The target is an ACT domain-containing protein: MTLSILDGLFSICRLEERPGIPDWVTHGHFFSVTLDDGELSVVCREENVPSDTRQDQGWKCLELEGPLDFTITGIMAAITNPLADAGVSIFVISTYKTEYIMVKEDDLEKATLALTQQGHLVNS

The starting binder is a nanobody: EVQLVESGGGLVQTGDSLRLSCAASGSIDSRSIMAWFRQAPGKQRELVARVSGSGFTNYADFAKVRFTISRDTAKQTVYLQMSSLRPEDTAVYYCAVNIGFDRYWGQGTQVTVSS

A model of the two together, with the target as the first chain:
Amino acid sequence: MTLSILDGLFSICRLEERPGIPDWVTHGHFFSVTLDDGELSVVCREENVPSDTRQDQGWKCLELEGPLDFTITGIMAAITNPLADAGVSIFVISTYKTEYIMVKEDDLEKATLALTQQGHLVNS
Amino acid sequence: EVQLVESGGGLVQTGDSLRLSCAASGSIDSRSIMAWFRQAPGKQRELVARVSGSGFTNYADFAKVRFTISRDTAKQTVYLQMSSLRPEDTAVYYCAVNIGFDRYWGQGTQVTVSS
Repeated sequence: MTLSILDGLFSICRLEERPGIPDWVTHGHFFSVTLDDGELSVVCREENVPSDTRQDQGWKCLELEGPLDFTITGIMAAITNPLADAGVSIFVISTYKTEYIMVKEDDLEKATLALTQQGHLVNS
Repeated sequence: EVQLVESGGGLVQTGDSLRLSCAASGSIDSRSIMAWFRQAPGKQRELVARVSGSGFTNYADFAKVRFTISRDTAKQTVYLQMSSLRPEDTAVYYCAVNIGFDRYWGQGTQVTVSS
């Protein structure tokens, strides 16, 4: 599989449910907003998050190059198993076309090595 | 419970250098991100720089050339080396650390740059 490292840093934010998406979330080419049990989980560019926002900082985002055939049941296991074996924590965001695998910036080198040792390509 | 204490601020002249320090009391995760922010009178608090547990840094545009963030994980201390100071750098400088989803702030240290 081939993965591309998205430019910049991302945060995972916790927001209370609200009627709209804040403007600072939508800057850039990739963001995610998920509502769960009265709480929004927001993924967006770290640099755009207000200083008082509840957030987990320092994430890099890897895009699995696609489009993927989601009839194949082993795609994510082939990516996530090497990362788990290397002790790399992940956060995953699915779209219809592909998967986005987030790793902490401190783990990016270790993650890249684990993936390339299993025959995957990781493009900067 | 964590407390952050900034030091190293003061009155300096344009062109001078200063080094700010911030020590955390209480246990922080060595992988926590530590940061410096600043707030000038009448303005919103803005990021200056942040550093990851492994030492990866990110800077605001105004700070990229003139400021350097670093940390000593064993001492739970973050530093900001400021060079070529300008009057517009006058602000209260705050240390911050994120633990999980929560951010903790120091009390701030004043930096005043006279022309």

The site combines the target's loop residues S51 and T53 to G58, strand residues including L9 and I12 to R14, and the acidic helix residues E46, E105 and D106. The binder's CDR2 faces the acids, CDR3 lies along the loop, and framework residues F37 and W105 rest against target S51. Numbering is sequential along each chain and follows no antibody scheme. All structures and outcomes here are computed, and none has been measured in an experiment.

The first variant is S54L/F101M, and its predicted binding is stronger than that of the starting design. In CDR2, L54 keeps the serine's backbone hydrogen bond and close contact with target D106. In CDR3, M101 still lies against target R14, R54 and Q55 and pairs with the Q55 backbone, but trades I12 and D56 for C13. Binder F56 loses touch with target E105. A flexible methionine may fit this surface better than a rigid ring, though either mutation could be responsible. Both are carried forward in the parent, the best design so far.

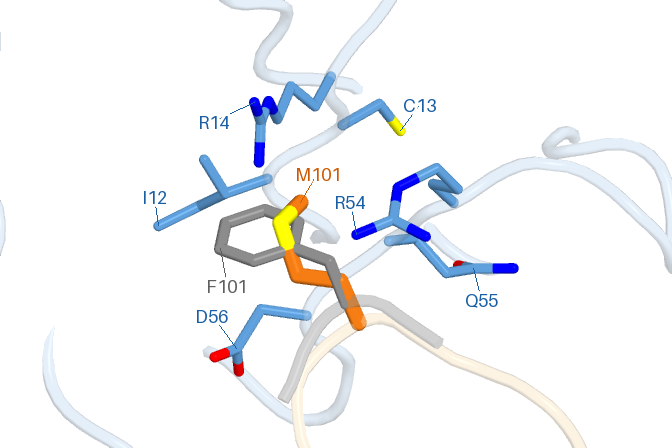
F101M beside target I12 to R14 and R54 to D56, with the old side chain gray, the new one orange and target residues blue. These views use one predicted model apiece and draw its polar contacts as dashes; some don't hold up in repeat predictions, and the text doesn't count them.

I33L/L54I is expected to hurt a great deal. In CDR1, I33 sits against target Q57, which leucine hardly reaches, while I54 preserves the contacts with target D106. Both mutations only move a branch point, so shape probably matters, and the contacts point more toward position 33.

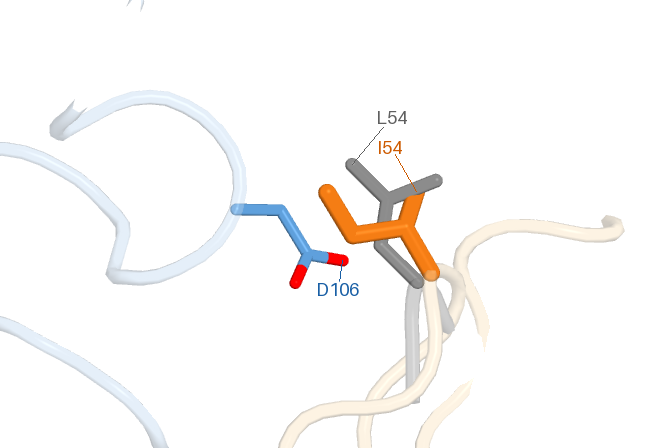
L54I next to target D106.

With D102Q/R103Q in CDR3, predicted binding is much weaker than the parent's. Neutralizing D102 removes its salt bridge to target R54, and Q103 makes neither of the arginine's hydrogen bonds, to target Q57 and the S51 backbone. Binder M101 also loses target C13 and its backbone pairing with Q55. CDR3 seems to loosen with little in return, but the two mutations' shares cannot be separated.

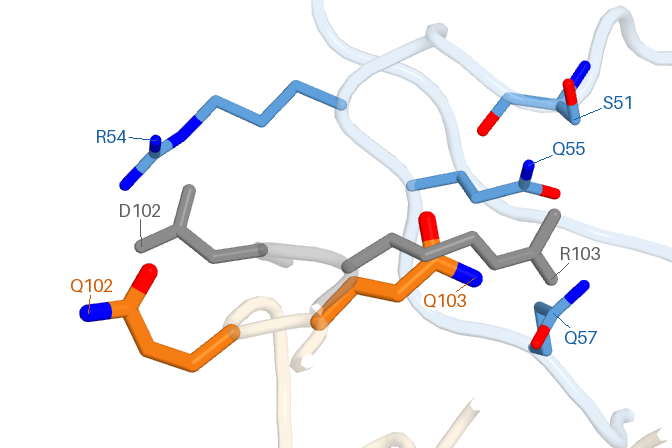
D102Q/R103Q with target S51, R54, Q55 and Q57.

S52R/F56I, in CDR2, makes predicted binding far weaker. In the parent, S52 fits against target E105 and hydrogen-bonds to D106, which the binder's F56 ring also touches. The variant cannot be placed reliably on the target, so its contacts are unknown. Arginine looks attractive beside acids, but it may be too long for the space that serine fills.

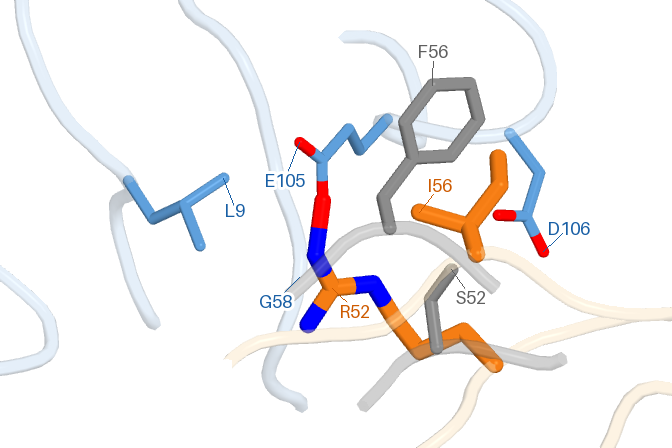
S52R/F56I among target L9, G58, E105 and D106.

Next, N58D/G100S is expected to hurt. Binder residue 58 touches target L9 as either asparagine or aspartate, and residue 100 only grazes the target loop in either form. The contacts do not explain the loss, although adding negative charge to CDR2 near an acidic surface could contribute.

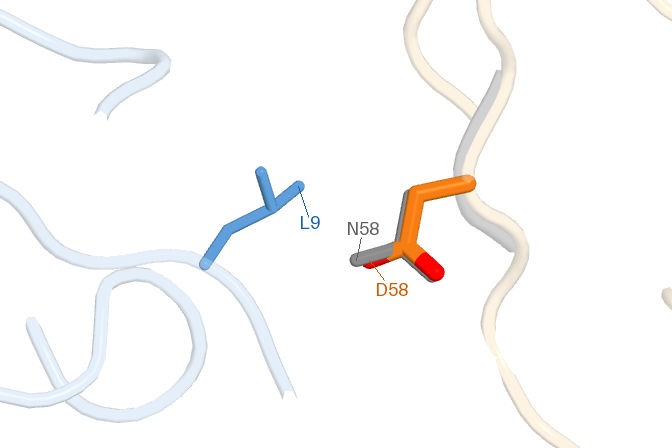
N58D alongside target L9.

For S52G/F56Y, predicted binding is much weaker. Glycine has no hydroxyl to offer target D106 and scarcely meets E105. The binder's ring at 56 shifts from target D106 to L9 and E105, and binder R50 also reaches L9. My reading is that these new contacts fail to replace the serine's hydrogen bond, though the tyrosine may carry its own cost.

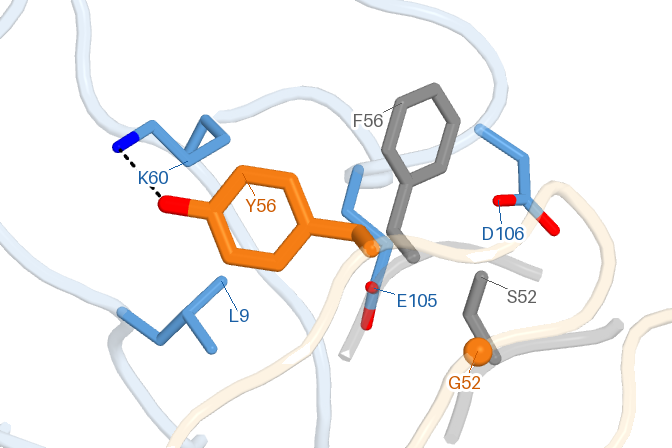
S52G/F56Y with target L9, K60, E105 and D106.

G53R/M101S gives weaker predicted binding than the parent. Binder residue 53 loses its backbone hydrogen bond to target D106, and the arginine forms no salt bridge in exchange. S101 retains contact with target R54 but gives up C13, R14 and Q55. Serine is probably too short to span strand and loop as methionine does, so both mutations are plausible contributors.

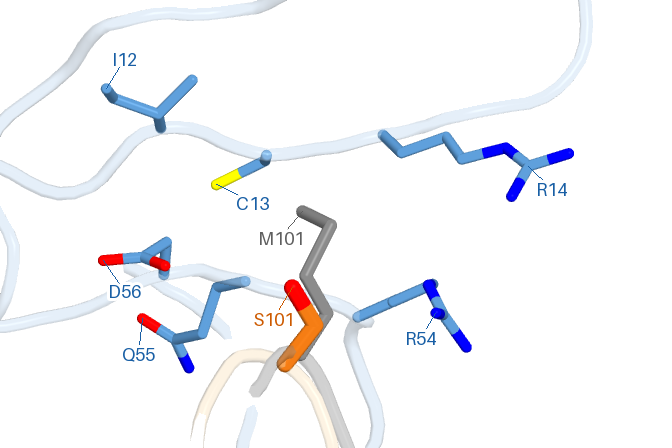
M101S facing target I12 to R14 and R54 to D56.

The CDR2 pair R50L/S52R is expected to hurt severely. The parent's R50 forms salt bridges with target E46 and E105, which leucine cannot do, and the S52 hydroxyl that bonds to target D106 is replaced as well. No dependable complex emerges. The net charge is unchanged, which suggests that the placement of the positive charge matters.

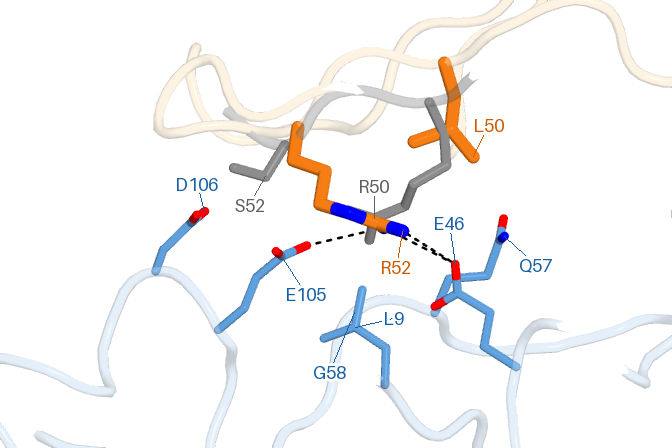
R50L/S52R amid target L9, E46, Q57, G58, E105 and D106.

Turning to R50P/L54G, predicted binding is far weaker, and the binding mode is uncertain. Proline removes the charge that pairs with target E46 and E105 and may distort the binder's strand. Glycine removes the side chain that leans on target D106 and may make CDR2 floppier. This variant and the previous one both implicate R50, though neither isolates it.

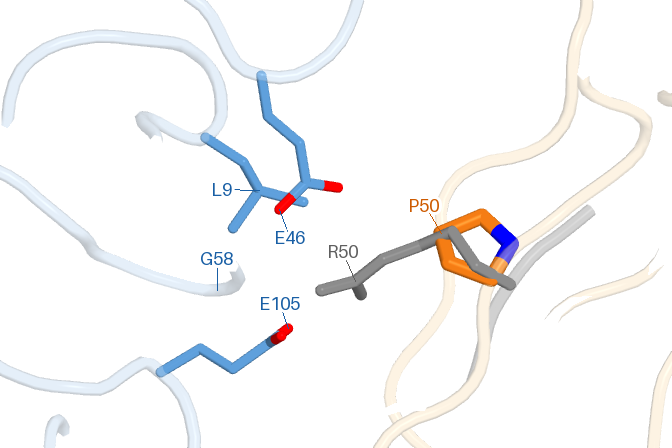
R50P, laid onto the parent's pose, with target L9, E46, G58 and E105.

S52E/M101I is expected to hurt greatly, and yields no trustworthy arrangement of the two proteins. In the parent's geometry, the glutamate would sit beside target E105 and D106, probably exchanging a hydrogen bond for repulsion. Isoleucine keeps binder position 101 hydrophobic, but it is shorter than methionine and branches near the backbone, so it may reach target C13 and R14 less easily.

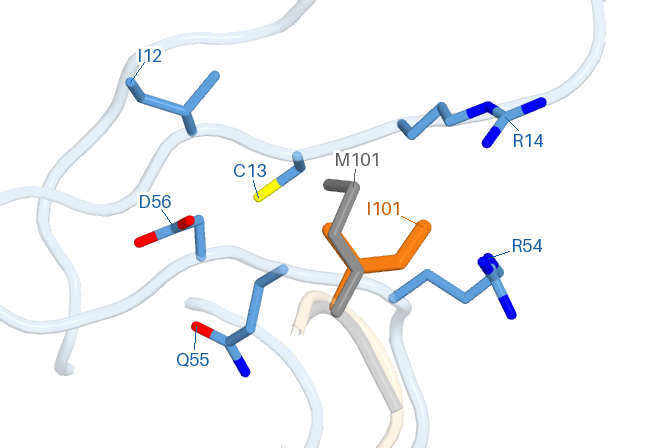
M101I, superimposed on the parent's pose, near target I12 to R14 and R54 to D56.

With I33S/R103T, predicted binding is much weaker. Both parent residues meet target Q57, I33 through packing and R103 through a hydrogen bond, and the arginine also bonds to the target's S51 backbone. The variant's position is too uncertain to read contacts from, but shortening both side chains plausibly leaves Q57 poorly supported.

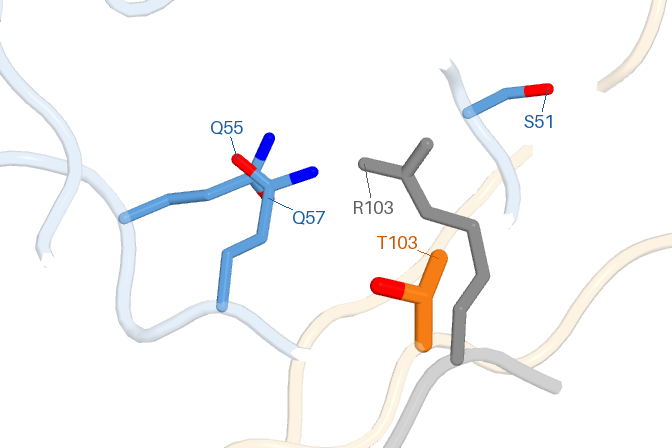
R103T near target S51, Q55 and Q57.

In CDR3, N98H/M101S is expected to hurt substantially. The parent's N98 hydrogen-bonds to target Q57, while M101 covers target C13, R14, R54 and Q55. Histidine may not reproduce the amide's geometry, and serine offers little surface to bury. With no credible model of this complex, both explanations remain inferences.

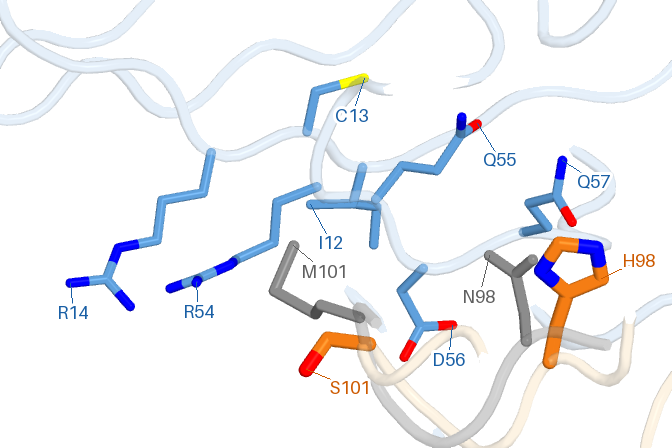
N98H/M101S with target I12 to R14 and R54 to Q57.

For G53N/R103N, predicted binding is stronger. N53 keeps the backbone hydrogen bond to target D106, whereas N103 gives up the arginine's bonds to target S51 and Q57 and only skims the loop. Elsewhere in the binder, N98 switches its hydrogen bond from the side chain of target Q57 to its backbone, R50 gains contact with target L9, and F56 regains target E105. Against that, binder S52 loses its contact with E105, and M101 its backbone pairing with target Q55. The gain may come from this resettling of the interface, and neither mutation can be credited alone. The variant becomes the parent, with S54L/F101M retained.

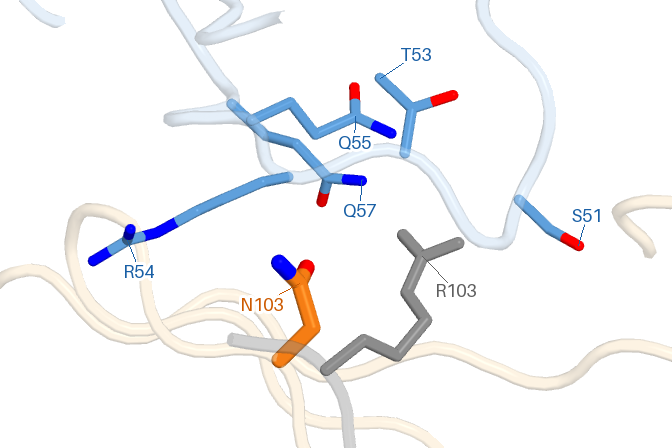
R103N beside target S51, T53, R54, Q55 and Q57.

N98F/G100L is expected to hurt considerably relative to this new parent. Phenylalanine still touches target Q57 but cannot make the asparagine's hydrogen bonds to the backbone of Q55 and Q57. L100, like the glycine, merely brushes target Q55 and D56. Binder N103 gains a hydrogen bond to the target's T53 backbone, apparently too little to compensate. The missing amide at 98 is the likeliest cause, though CDR3 may also need the glycine's flexibility.

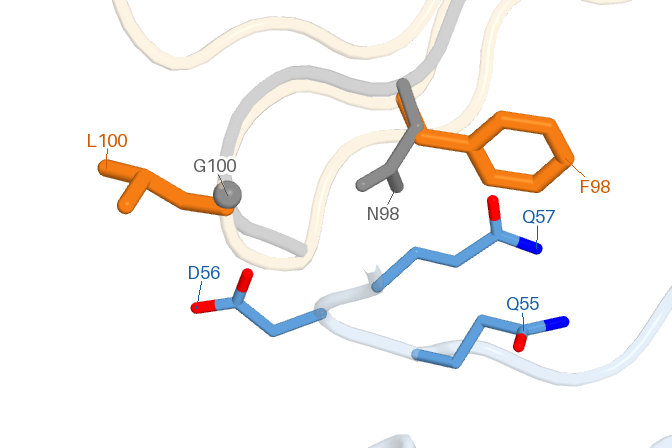
N98F/G100L along target Q55, D56 and Q57.

N53Y/L54K leaves predicted binding essentially unchanged. Both binder positions keep their backbone hydrogen bonds to target D106, and K54 stays against that residue while adding a bond to its backbone. This turn seems to grip mainly through its main chain, which would explain why such different side chains fit. The parent stays as it is.

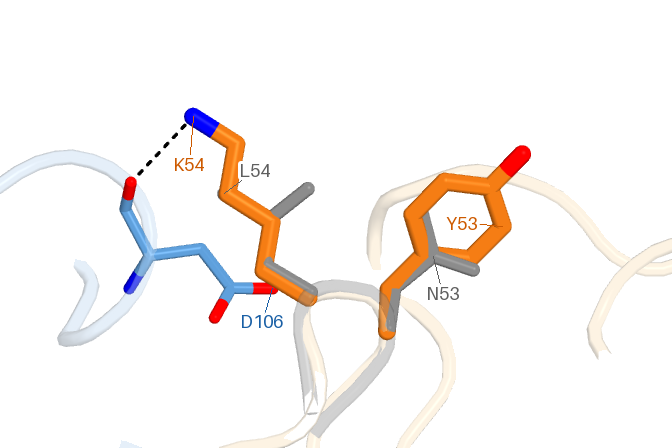
N53Y/L54K next to target D106.

With N98K/N103P, predicted binding is far weaker, and no well-defined complex results. Lysine replaces the short amide that bonds to the backbone of target Q55 and Q57 with a long, charged chain unlikely to match it. N103 has little direct contact to lose, so any cost of the proline probably comes from constraining CDR3.

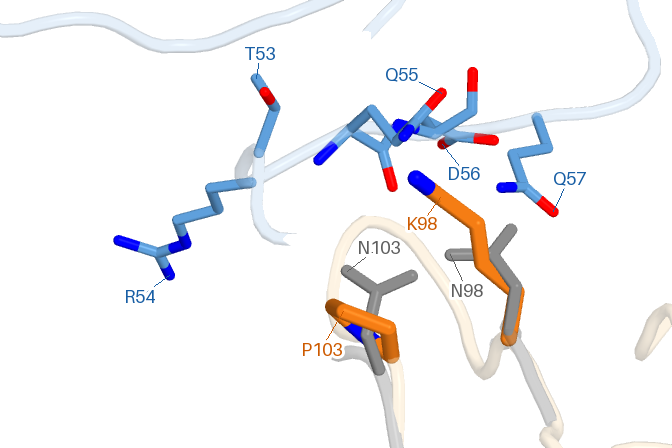
N98K/N103P, laid onto the parent's pose, with target T53 to Q57.

The best design overall is G53N/S54L/F101M/R103N, with a confidently modelled interface and much stronger predicted binding than the start: EVQLVESGGGLVQTGDSLRLSCAASGSIDSRSIMAWFRQAPGKQRELVARVSNLGFTNYADFAKVRFTISRDTAKQTVYLQMSSLRPEDTAVYYCAVNIGMDNYWGQGTQVTVSS

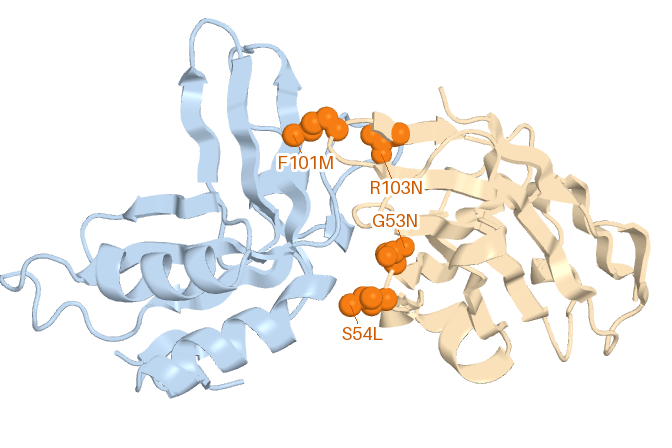
The whole final complex, with the target pale blue, the binder pale orange and the side chains of G53N/S54L/F101M/R103N as orange spheres.

At the target's acidic patch, the predictions favor a binder with arginine at 50, bridging target E46 and E105, and a small hydrogen-bonding serine at 52 for target D106. Binder positions 53 and 54 should keep their backbone bonds to D106. Asparagine with leucine serves about as well there as tyrosine with lysine, while arginine at 52 or 53 appears only in variants predicted to bind more weakly. Binder F56 and N58 complete this side against target E105 and L9, respectively.

Along the target's loop and strand, the predictions favor isoleucine at binder position 33 against target Q57, asparagine at 98 for the backbone of target Q55 and Q57, and a long, flexible methionine at 101 across target I12, R14 and R54 to D56. The binder's framework aromatics F37 and W105, never varied, cover target S51. Binder position 103 can do without arginine, but only asparagine, paired with G53N, comes with a predicted gain. Since every mutation has a partner, individual assignments are tentative, but the predictions argue against removing the binder's charge at 50, replacing S52 or N98, reshaping I33, shortening residue 101, or putting proline into the interface.